# Mutating a minibinder against a Thermococcus Roadblock/LAMTOR2 protein

The starting design is a 69-residue minibinder that lays its first helix and third strand against a Roadblock/LAMTOR2 domain-containing protein from Thermococcus. All structures and binding effects described here are inferred by computation, and none is measured.

Target sequence, possibly a single domain of the protein: MGLLDRLRKLLRPESQEFLDFKDMLLRKFEISGFLLATTEGLPIGGTLESPEELSAKLPELKKGLAEIEPSNDYLVITPSAVYCILQVTSDVMMLTKGTRVLTWEEIEELKLATREELKL

Starting design: QEYVFVLAPEDVSPETVRAAFRLFLAFMGEGEGEVEVEPDDSDDPDAEPVSILARETNRLRRYRLRLRR

The two are predicted to dock like this:
């Protein structure tokens, strides 16, 4: 079984593990939606709509931002939502949508919790 | 004409702010268009800024971006 198939099983929407992870994201970080994708643009799992389209676009967005202003992680703060665009591992990216601006220490905690959820 | 207010780190050039914001607009599906950037020293209370390229311990500068269609 390949890595992608293994990760997708960990994030099956009706599993208790997925529901617990979703609840933790909301309670601890005020994140109401998320998407995990490979750096190749393939969806792993999450709650956001149109996951295939978003996953395909996410690596290009991050690559474009990195060519302009290098960083591993980006925050986009809008009047309606706070988005995080994160490099969780070398192969896995995360997009989050929430209501609170996280500190960079909280961003590192979020990345660690996500790696732990994915057994990475 | 439409204006969007953007916060970016003080050490980031206006050209970089424009490029990053154009990438974010494309990602959000808001189409293509010309984006012009200028500094904004006002405290416009009707402005709801977007902040991008945020980094640890950044001091932020506000820009007004004009969107052309």
């Amino acid at each position: 079984m390949g890595l992608l198939d293994r990760l997708r099983k960990l994030l099956r929407p009706e599993s208790q593990e997925f529901l617990d992870f979703k609840d933790m994201l909301l309670r601890k970080f005020e994140i109401s939606g998320f998407l995990l994708a490979t750096t190749e643009g393939l969806p792993i799992g999450g709650t956001l709509e149109s996951p295939e389209e978003l996953s395909a676009k996410l690596p290009e967005l991050k690559k474009g931002l990195a060519e302009i202003e290098p960083s591993n992680d980006y925050l986009v703060i809008t009047p309606s939502a706070v988005y995080c665009i994160l490099q969780v591992t070398s192969d896995v990216m995360m997009l989050t949508k929430g209501t609170r601006v996280l500190t960079w220490e909280e961003i590192e905690e979020l990345k660690l919790a996500t790696r732990e959820e994915l057994k990475l | 004409q439409e204006y969007v207010f953007v916060l970016a780190p003080e050490d980031v050039s206006p050209e970089t702010v424009r490029a990053a914001f154009r990438l974010f607009l494309a990602f959000m599906g808001e189409g293509e268009g010309e984006v012009e950037v200028e500094p904004d020293d006002s405290d416009d209370p009707d402005a709801e800024p977007v902040s991008i390229l945020a980094r640890e311990t950044n001091r932020l500068r506000r820009y007004r971006l004009r969107l052309r269609r």

Along the binder's helix, Thr16 rests on target Ile68, Phe24 on target Val76 and Met28 on target Tyr83. Binder Phe27 lies among the target's Leu54, Lys57, Leu58, Leu61 and Leu95. In the binder's strand, Ser51 makes a backbone hydrogen bond with target Ile77, while Val50 and Ile52 meet target Thr78 and Val76. Binder Glu48, in a loop, sits against target Pro79.

Each design adds binder mutations to the template, the best design so far, and is compared with it.

## Design 1: p.Met28Asn

Asparagine replaces the helical methionine that leans on target Tyr83. The modelled interaction gets weaker, and the binder has no reliable placement. A polar amide is probably a poor substitute for a nonpolar side chain against this ring.

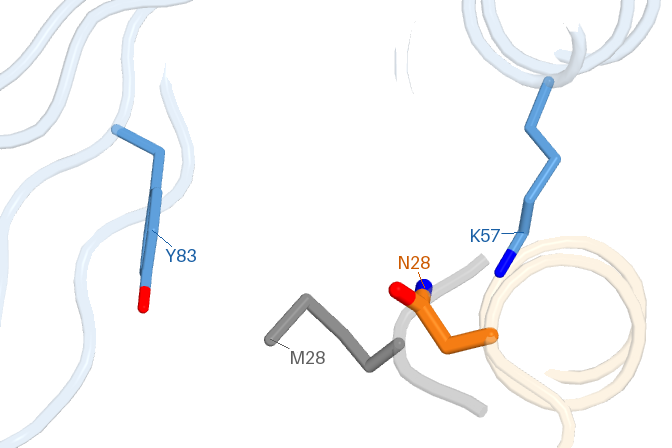
The p.Met28Asn variant is overlaid on the template's pose near target Lys57 and Tyr83, with the old side chain gray, the new one orange and target residues blue. Throughout, dashed lines are the polar contacts of just the one model drawn; the description keeps to bonds found in a majority of the models.

## Design 2: p.Phe24Pro, p.Phe27Asn and p.Pro49Lys

Binder Phe24 covers target Val76, Phe27 occupies the leucine-rich patch, and Pro49 grazes target Ile77, Thr78 and Pro79. Computed binding goes down, leaving the pose uncertain. Proline may distort the helix and asparagine may suit the leucines poorly, but the effects cannot be separated.

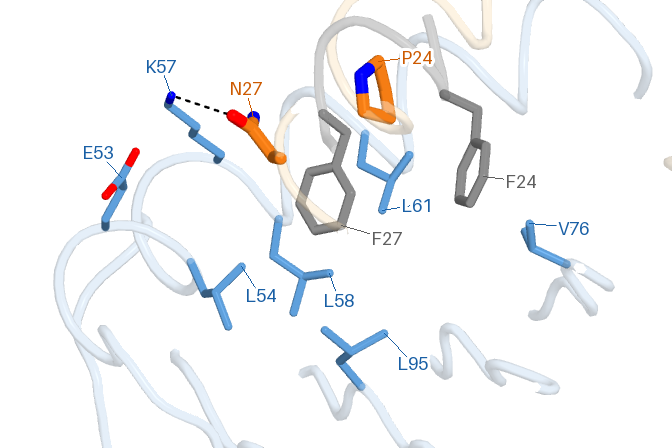
Close-up of p.Phe27Asn and p.Phe24Pro with target residues including Leu54, Leu58, Leu61 and Val76.

## Design 3: p.Ala20Val and p.Glu56Asp

Binder Ala20 lightly brushes target Leu65 and Ile68, while Glu56 has no lasting partner. Predicted affinity is about the same, so the template stays.

Val20 settles against target Gly64, Leu65 and Ile68, and Asp56 just reaches target Glu69, to which binder Thr57 gains a hydrogen bond. Binder Glu48 and Ile52 lose their packing on target Pro79 and Val76, perhaps cancelling the gains.

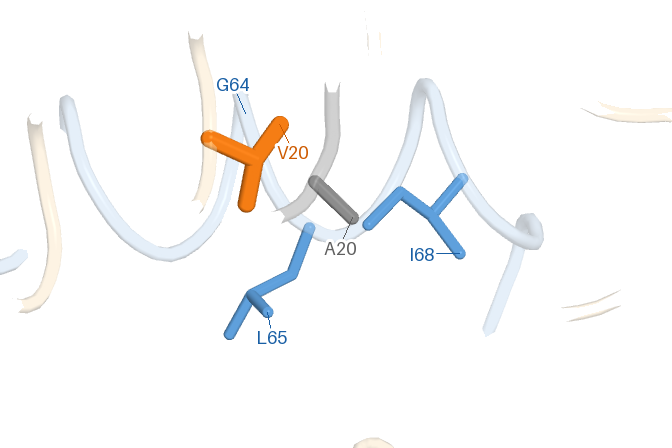
Close-up of p.Ala20Val with target Gly64, Leu65 and Ile68.

## Design 4: p.Leu23Gln, p.Phe27Val and p.Ile52Lys

Binder Leu23 skims target Leu61 and Gly64, Phe27 sits in the leucine patch, and Ile52 meets target Val76. The combination is predicted to impair binding, and no dependable pose emerges. Each mutation removes nonpolar surface, so any could contribute.

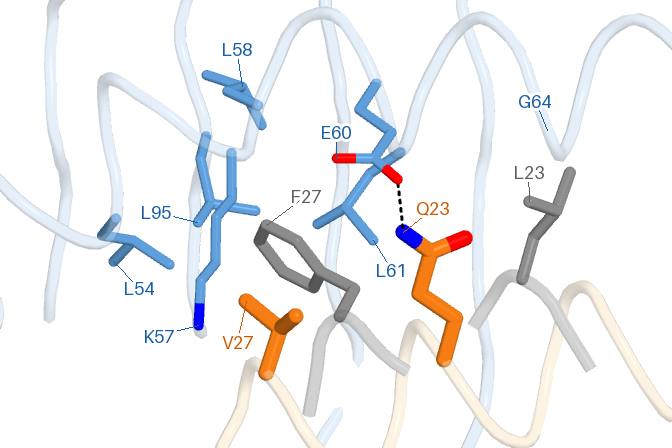
Close-up of p.Phe27Val and p.Leu23Gln with target residues including Leu54, Leu58, Leu61 and Gly64.

## Design 5: p.Val12Ser and p.Ser51Ile

Binder Val12, in a loop, has no consistent target contact, whereas Ser51 pairs with target Ile77. The modelled interaction gets stronger, and this design becomes the template.

Ile51 keeps the backbone bond and packing, and Ser12 grazes target Ile68. Binder Ile52 trades target Val76 for Ile68, and binder Thr57 hydrogen-bonds to target Glu69. Isoleucine's preference for strands may steady the pairing, though neither mutation is tested alone.

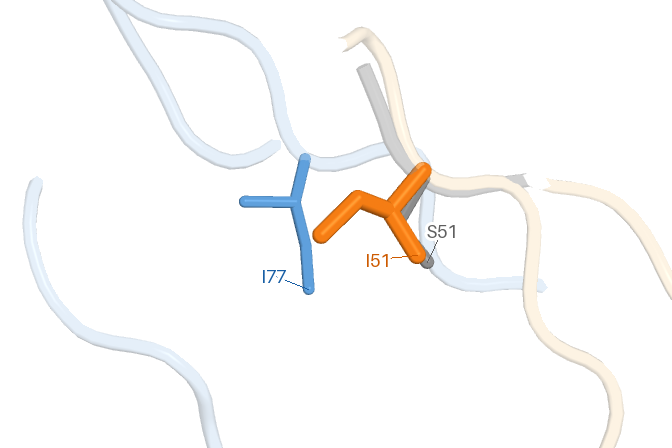
Close-up of p.Ser51Ile with target Ile77.

## Design 6: p.Thr16Gly

In the template, Thr16 lies against target Glu67 and Ile68. With glycine, predicted affinity is much lower and the binder's position is unresolved. Glycine offers no side chain for packing and probably loosens the helix.

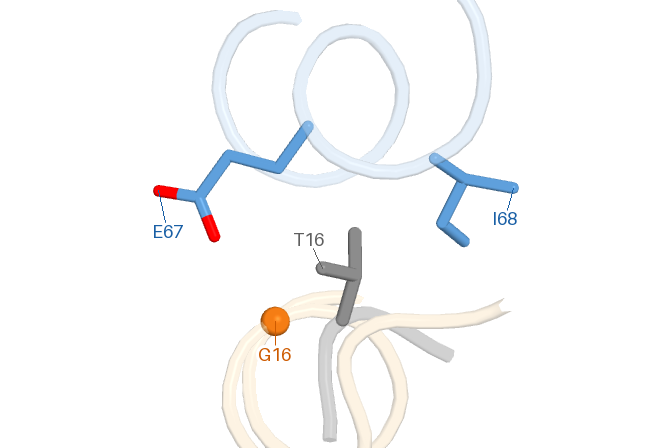
Close-up of p.Thr16Gly with target Glu67 and Ile68.

## Design 7: p.Phe27Trp and p.Arg55Ile

Binder Phe27 fills the leucine patch, while Arg55 lies on target Trp104 and forms a salt bridge with target Glu108. Computed binding drops sharply, with no trustworthy pose. Tryptophan may be too bulky, and isoleucine cannot make the salt bridge. Either could be responsible.

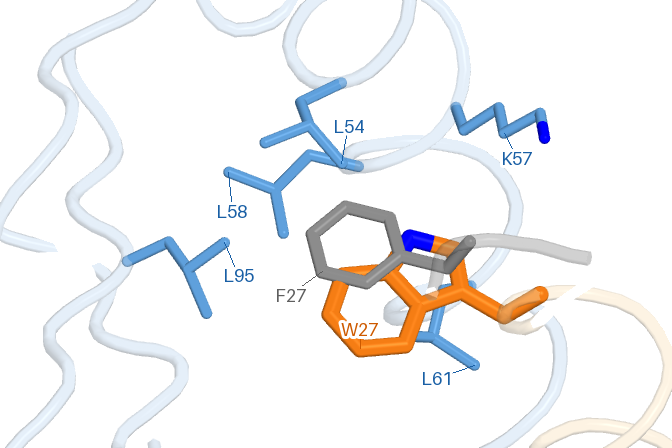
Close-up of p.Phe27Trp with target Leu54, Lys57, Leu58, Leu61 and Leu95.

## Design 8: p.Ile51Glu and p.Leu53Ala

Binder Ile51 and Leu53 contact target Ile77 and Leu75, respectively, through both backbone bonds and packing. The modelled interaction gets much weaker and the docking is uncertain. Both new residues can still make backbone bonds, so poorer packing or lower strand propensity is a plausible cause.

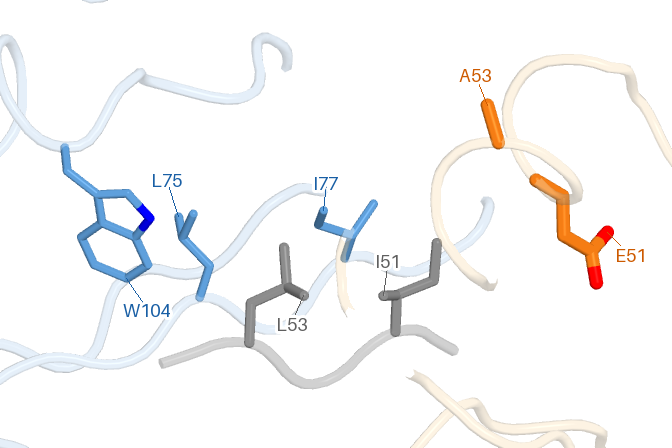
The p.Leu53Ala and p.Ile51Glu variant is overlaid on the template's pose beside target Leu75, Ile77 and Trp104.

## Design 9: p.Ala26Pro, p.Glu48Asp and p.Ile51Glu

The backbone of binder Ala26 hydrogen-bonds to target Lys57, Glu48 touches target Pro79, and Ile51 pairs with target Ile77. These mutations are predicted to impair binding severely, and no clear pose remains. Glu51 is again a suspect, but so is a proline within the helix.

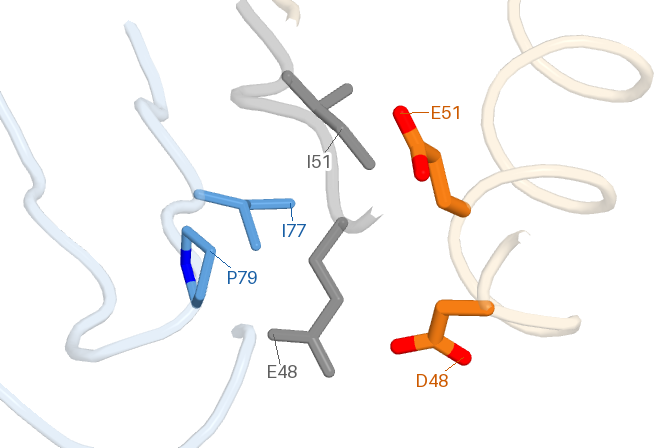
The variant carrying p.Ile51Glu and p.Glu48Asp is overlaid on the template's pose near target Ile77 and Pro79.

## Design 10: p.Ala54Arg

Binder Ala54, in the loop after the strand, nestles against target Glu69 and Tyr74. Predicted affinity is far lower with arginine, and the binder cannot be placed reliably. Despite the nearby negative charge, there is probably too little room for a long side chain.

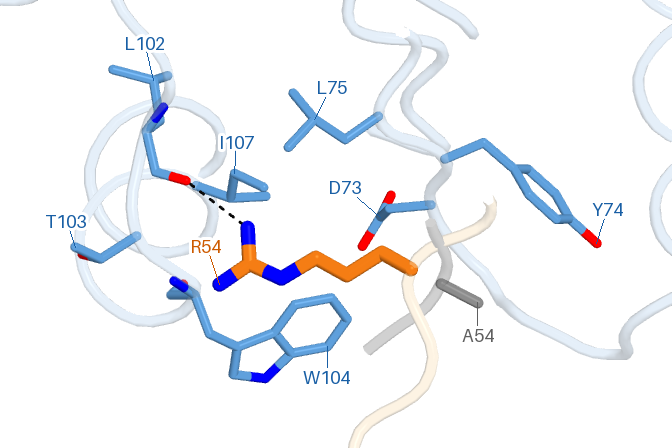
Close-up of p.Ala54Arg with target residues including Asp73, Tyr74, Leu75 and Trp104.

## Design 11: p.Arg55Phe

Phenylalanine replaces the arginine that engages target Trp104 and Glu108. Computed binding goes down steeply, and the pose is in doubt. A ring could lie against the tryptophan but cannot pair with the glutamate, suggesting that arginine's charge matters.

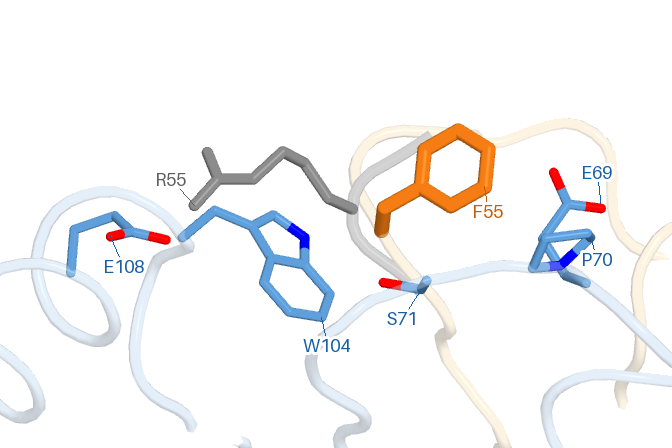
Close-up of p.Arg55Phe with target residues including Glu69, Trp104 and Glu108.

## Design 12: p.Ser12Asp, p.Pro49Leu and p.Glu56Arg

These loop residues make only glancing contacts: binder Ser12 with target Ile68, Pro49 with target Ile77 to Pro79, and Glu56 with target Glu69. The modelled interaction gets far weaker, without a settled pose. Such faint contacts do not explain the loss, though altered loop shape might.

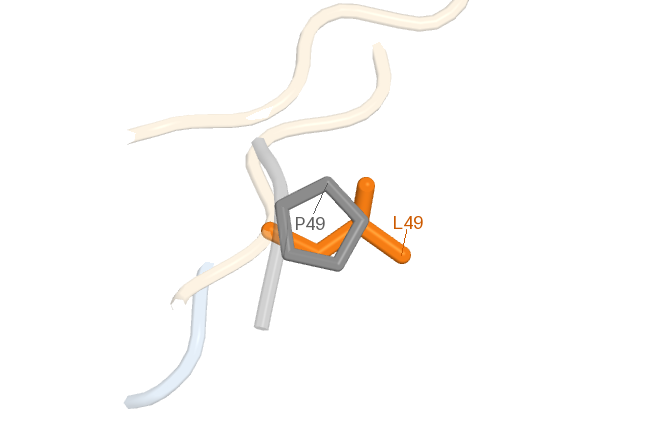
Close-up of p.Pro49Leu, with no target residue near enough to draw.

## Design 13: p.Ala20Gln, p.Arg55Glu and p.Glu56Arg

Binder Ala20 rests on target Ile68, Arg55 engages target Trp104 and Glu108, and Glu56 brushes target Glu69. Predicted affinity falls a long way, and the arrangement is unreliable. Glu55 could repel the former salt-bridge partner, consistent with the other replacements of this arginine, although the accompanying mutations may contribute.

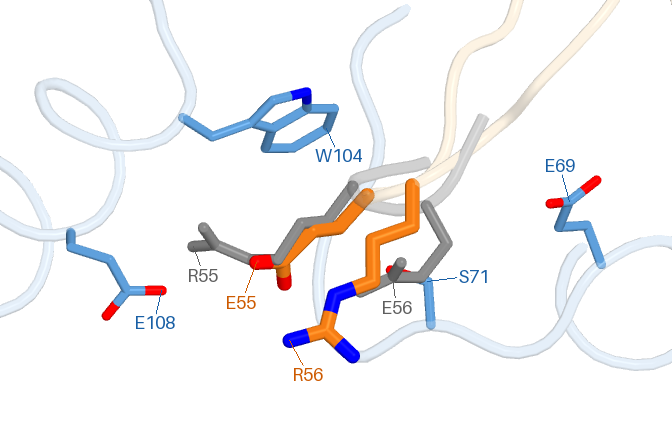
Close-up of p.Arg55Glu and p.Glu56Arg with target Glu69, Ser71, Trp104 and Glu108.

## Design 14: p.Thr16Ala

Alanine replaces the threonine facing target Glu67 and Ile68. This mutation is predicted to improve binding greatly and is carried into the template.

Ala16 keeps both contacts, while binder Val17 gains packing on target Ile68 and binder Ala20 on target Leu65. Alanine favors helices more than threonine or glycine does, and its methyl group may allow a closer fit while retaining the contact that glycine gives up.

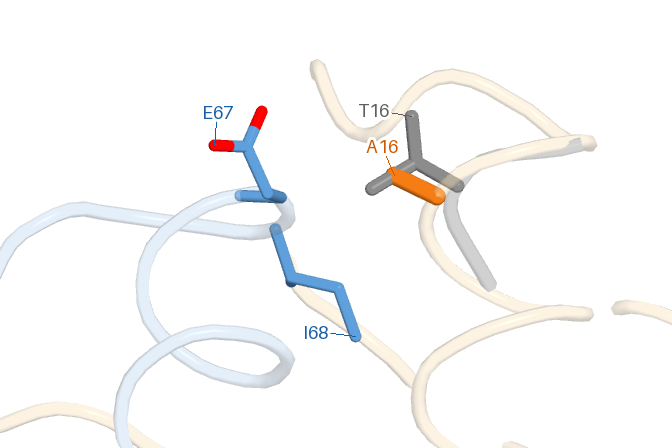
Close-up of p.Thr16Ala with target Glu67 and Ile68.

## Design 15: p.Ile51Met

Methionine takes the strand position paired with target Ile77. Computed binding goes down markedly, and no convincing pose is found. Nonpolar character is evidently not enough. Since serine and isoleucine both support the pairing, long, flexible side chains such as methionine and glutamate may fit poorly here.

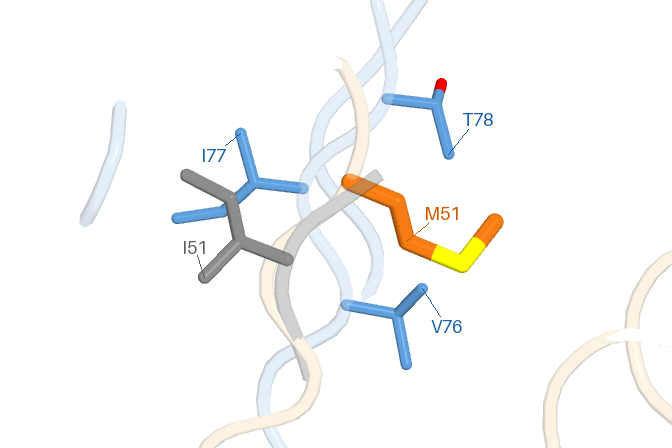
Close-up of p.Ile51Met with target Val76, Ile77 and Thr78.

## Design 16: p.Phe27Ile, p.Met28Val and p.Glu56Lys

Binder Phe27 spans the leucine patch, Met28 meets target Tyr83, and Glu56 grazes target Glu69. Predicted affinity is higher, and all three mutations join the template.

Ile27 keeps target Leu54, Lys57 and Leu61 but gives up Leu58 and Leu95. Val28 holds target Tyr83, and Lys56 only brushes target Glu69. Binder Ala20 and Leu23 gain packing on target Gly64 and Leu61, while binder Ile52 leaves target Ile68. Smaller nonpolar side chains may seat the helix closer, and lysine may ease charge repulsion, but no single mutation can take the credit.

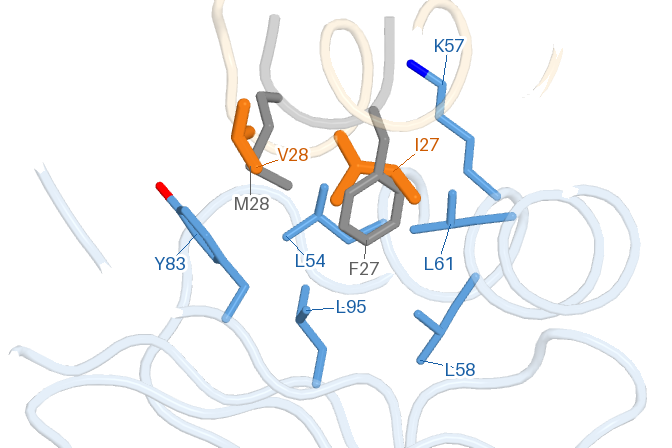
Close-up of p.Phe27Ile and p.Met28Val with target residues including Leu54, Lys57, Leu61 and Tyr83.

## Design 17: p.Val17Ile

Binder Val17 sits against target Ile68. With isoleucine, the modelled interaction gets weaker. Ile17 keeps that contact and binder Ala26 gains packing on target Lys57, but binder Ala20 loses target Ile68. The extra carbon may nudge the helix out of its close fit.

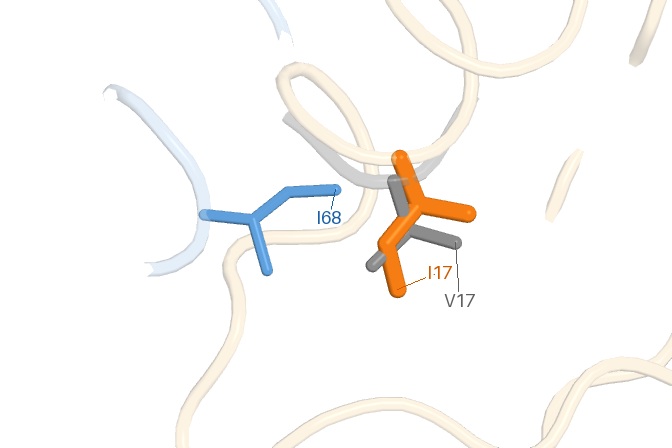
Close-up of p.Val17Ile with target Ile68.

## Design 18: p.Leu23Val

Binder Leu23 now lies on target Glu60 and Leu61. Predicted affinity is much lower with valine, although both contacts persist. Binder Arg22 gains a salt bridge to target Glu60 and binder Ala26 meets target Lys57, while binder Ala20 loses target Ile68. These shifts hardly explain so large a drop, but valine's shorter reach and lower helix propensity may.

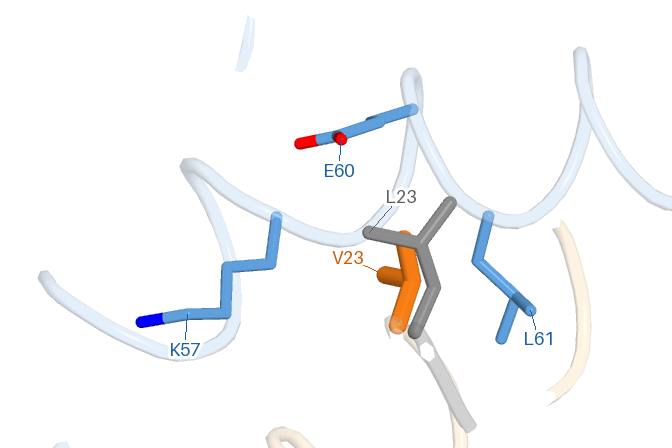
Close-up of p.Leu23Val with target Lys57, Glu60 and Leu61.

## Design 19: p.Phe5Pro

Binder Phe5, in the first strand, has no stable contact with the target. Computed binding goes down with proline. Pro5 also stays clear of the target, and binder Ser12 gains packing on target Ile68. The contacts do not account for the decline, which may come from proline disturbing the binder's own sheet.

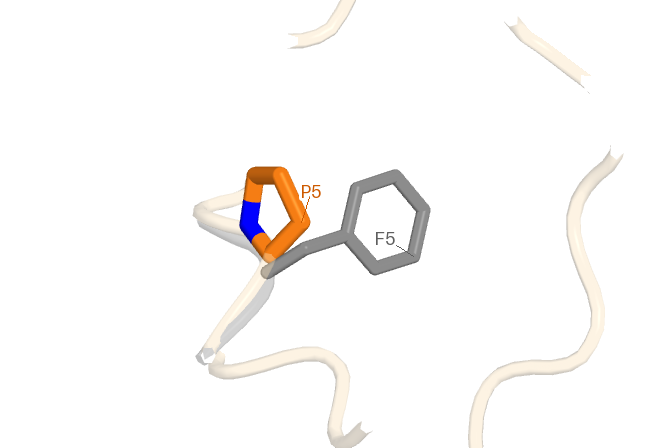
Close-up of p.Phe5Pro, with no target residue close enough to show.

## The resulting design

Design 16 is the best overall, carrying p.Val12Ser, p.Thr16Ala, p.Phe27Ile, p.Met28Val, p.Ser51Ile and p.Glu56Lys. Its predicted affinity is much higher than the starting design's, and its interface is modelled with confidence.

Final sequence: QEYVFVLAPEDSSPEAVRAAFRLFLAIVGEGEGEVEVEPDDSDDPDAEPVIILARKTNRLRRYRLRLRR

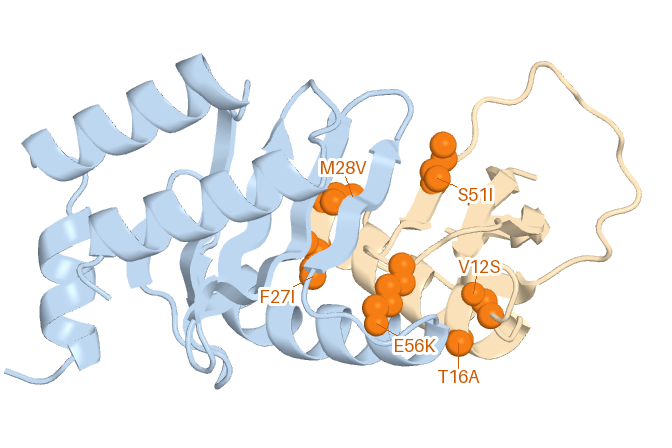
The whole final complex, with the target pale blue, the binder pale orange and side chains that differ from the start as orange spheres.

## What this target wants from a binder

The predictions favor a closely fitted helix with compact side chains near target Ile68: alanine at binder position 16, valine at 17, and alanine or possibly valine at 20. Further along, they favor binder Leu23 against target Glu60 and Leu61, and binder Phe24 against target Leu61, Val76, Thr78 and Tyr83. Positions 27 and 28 suit moderately sized nonpolar residues facing the leucine patch and target Tyr83.

They also favor a strand in which binder Ile51 and Leu53 make backbone bonds to target Ile77 and Leu75. The following loop does best with a small Ala54, and with Arg55 reaching target Trp104 and Glu108. Binder Pro9 and Thr57 add contacts around target Glu69.

The predictions disfavor glycine at binder position 16, extra bulk at 17 or 54, valine at 23, asparagine at 28, long flexible side chains at 51, loss of Arg55, and proline within helices or strands.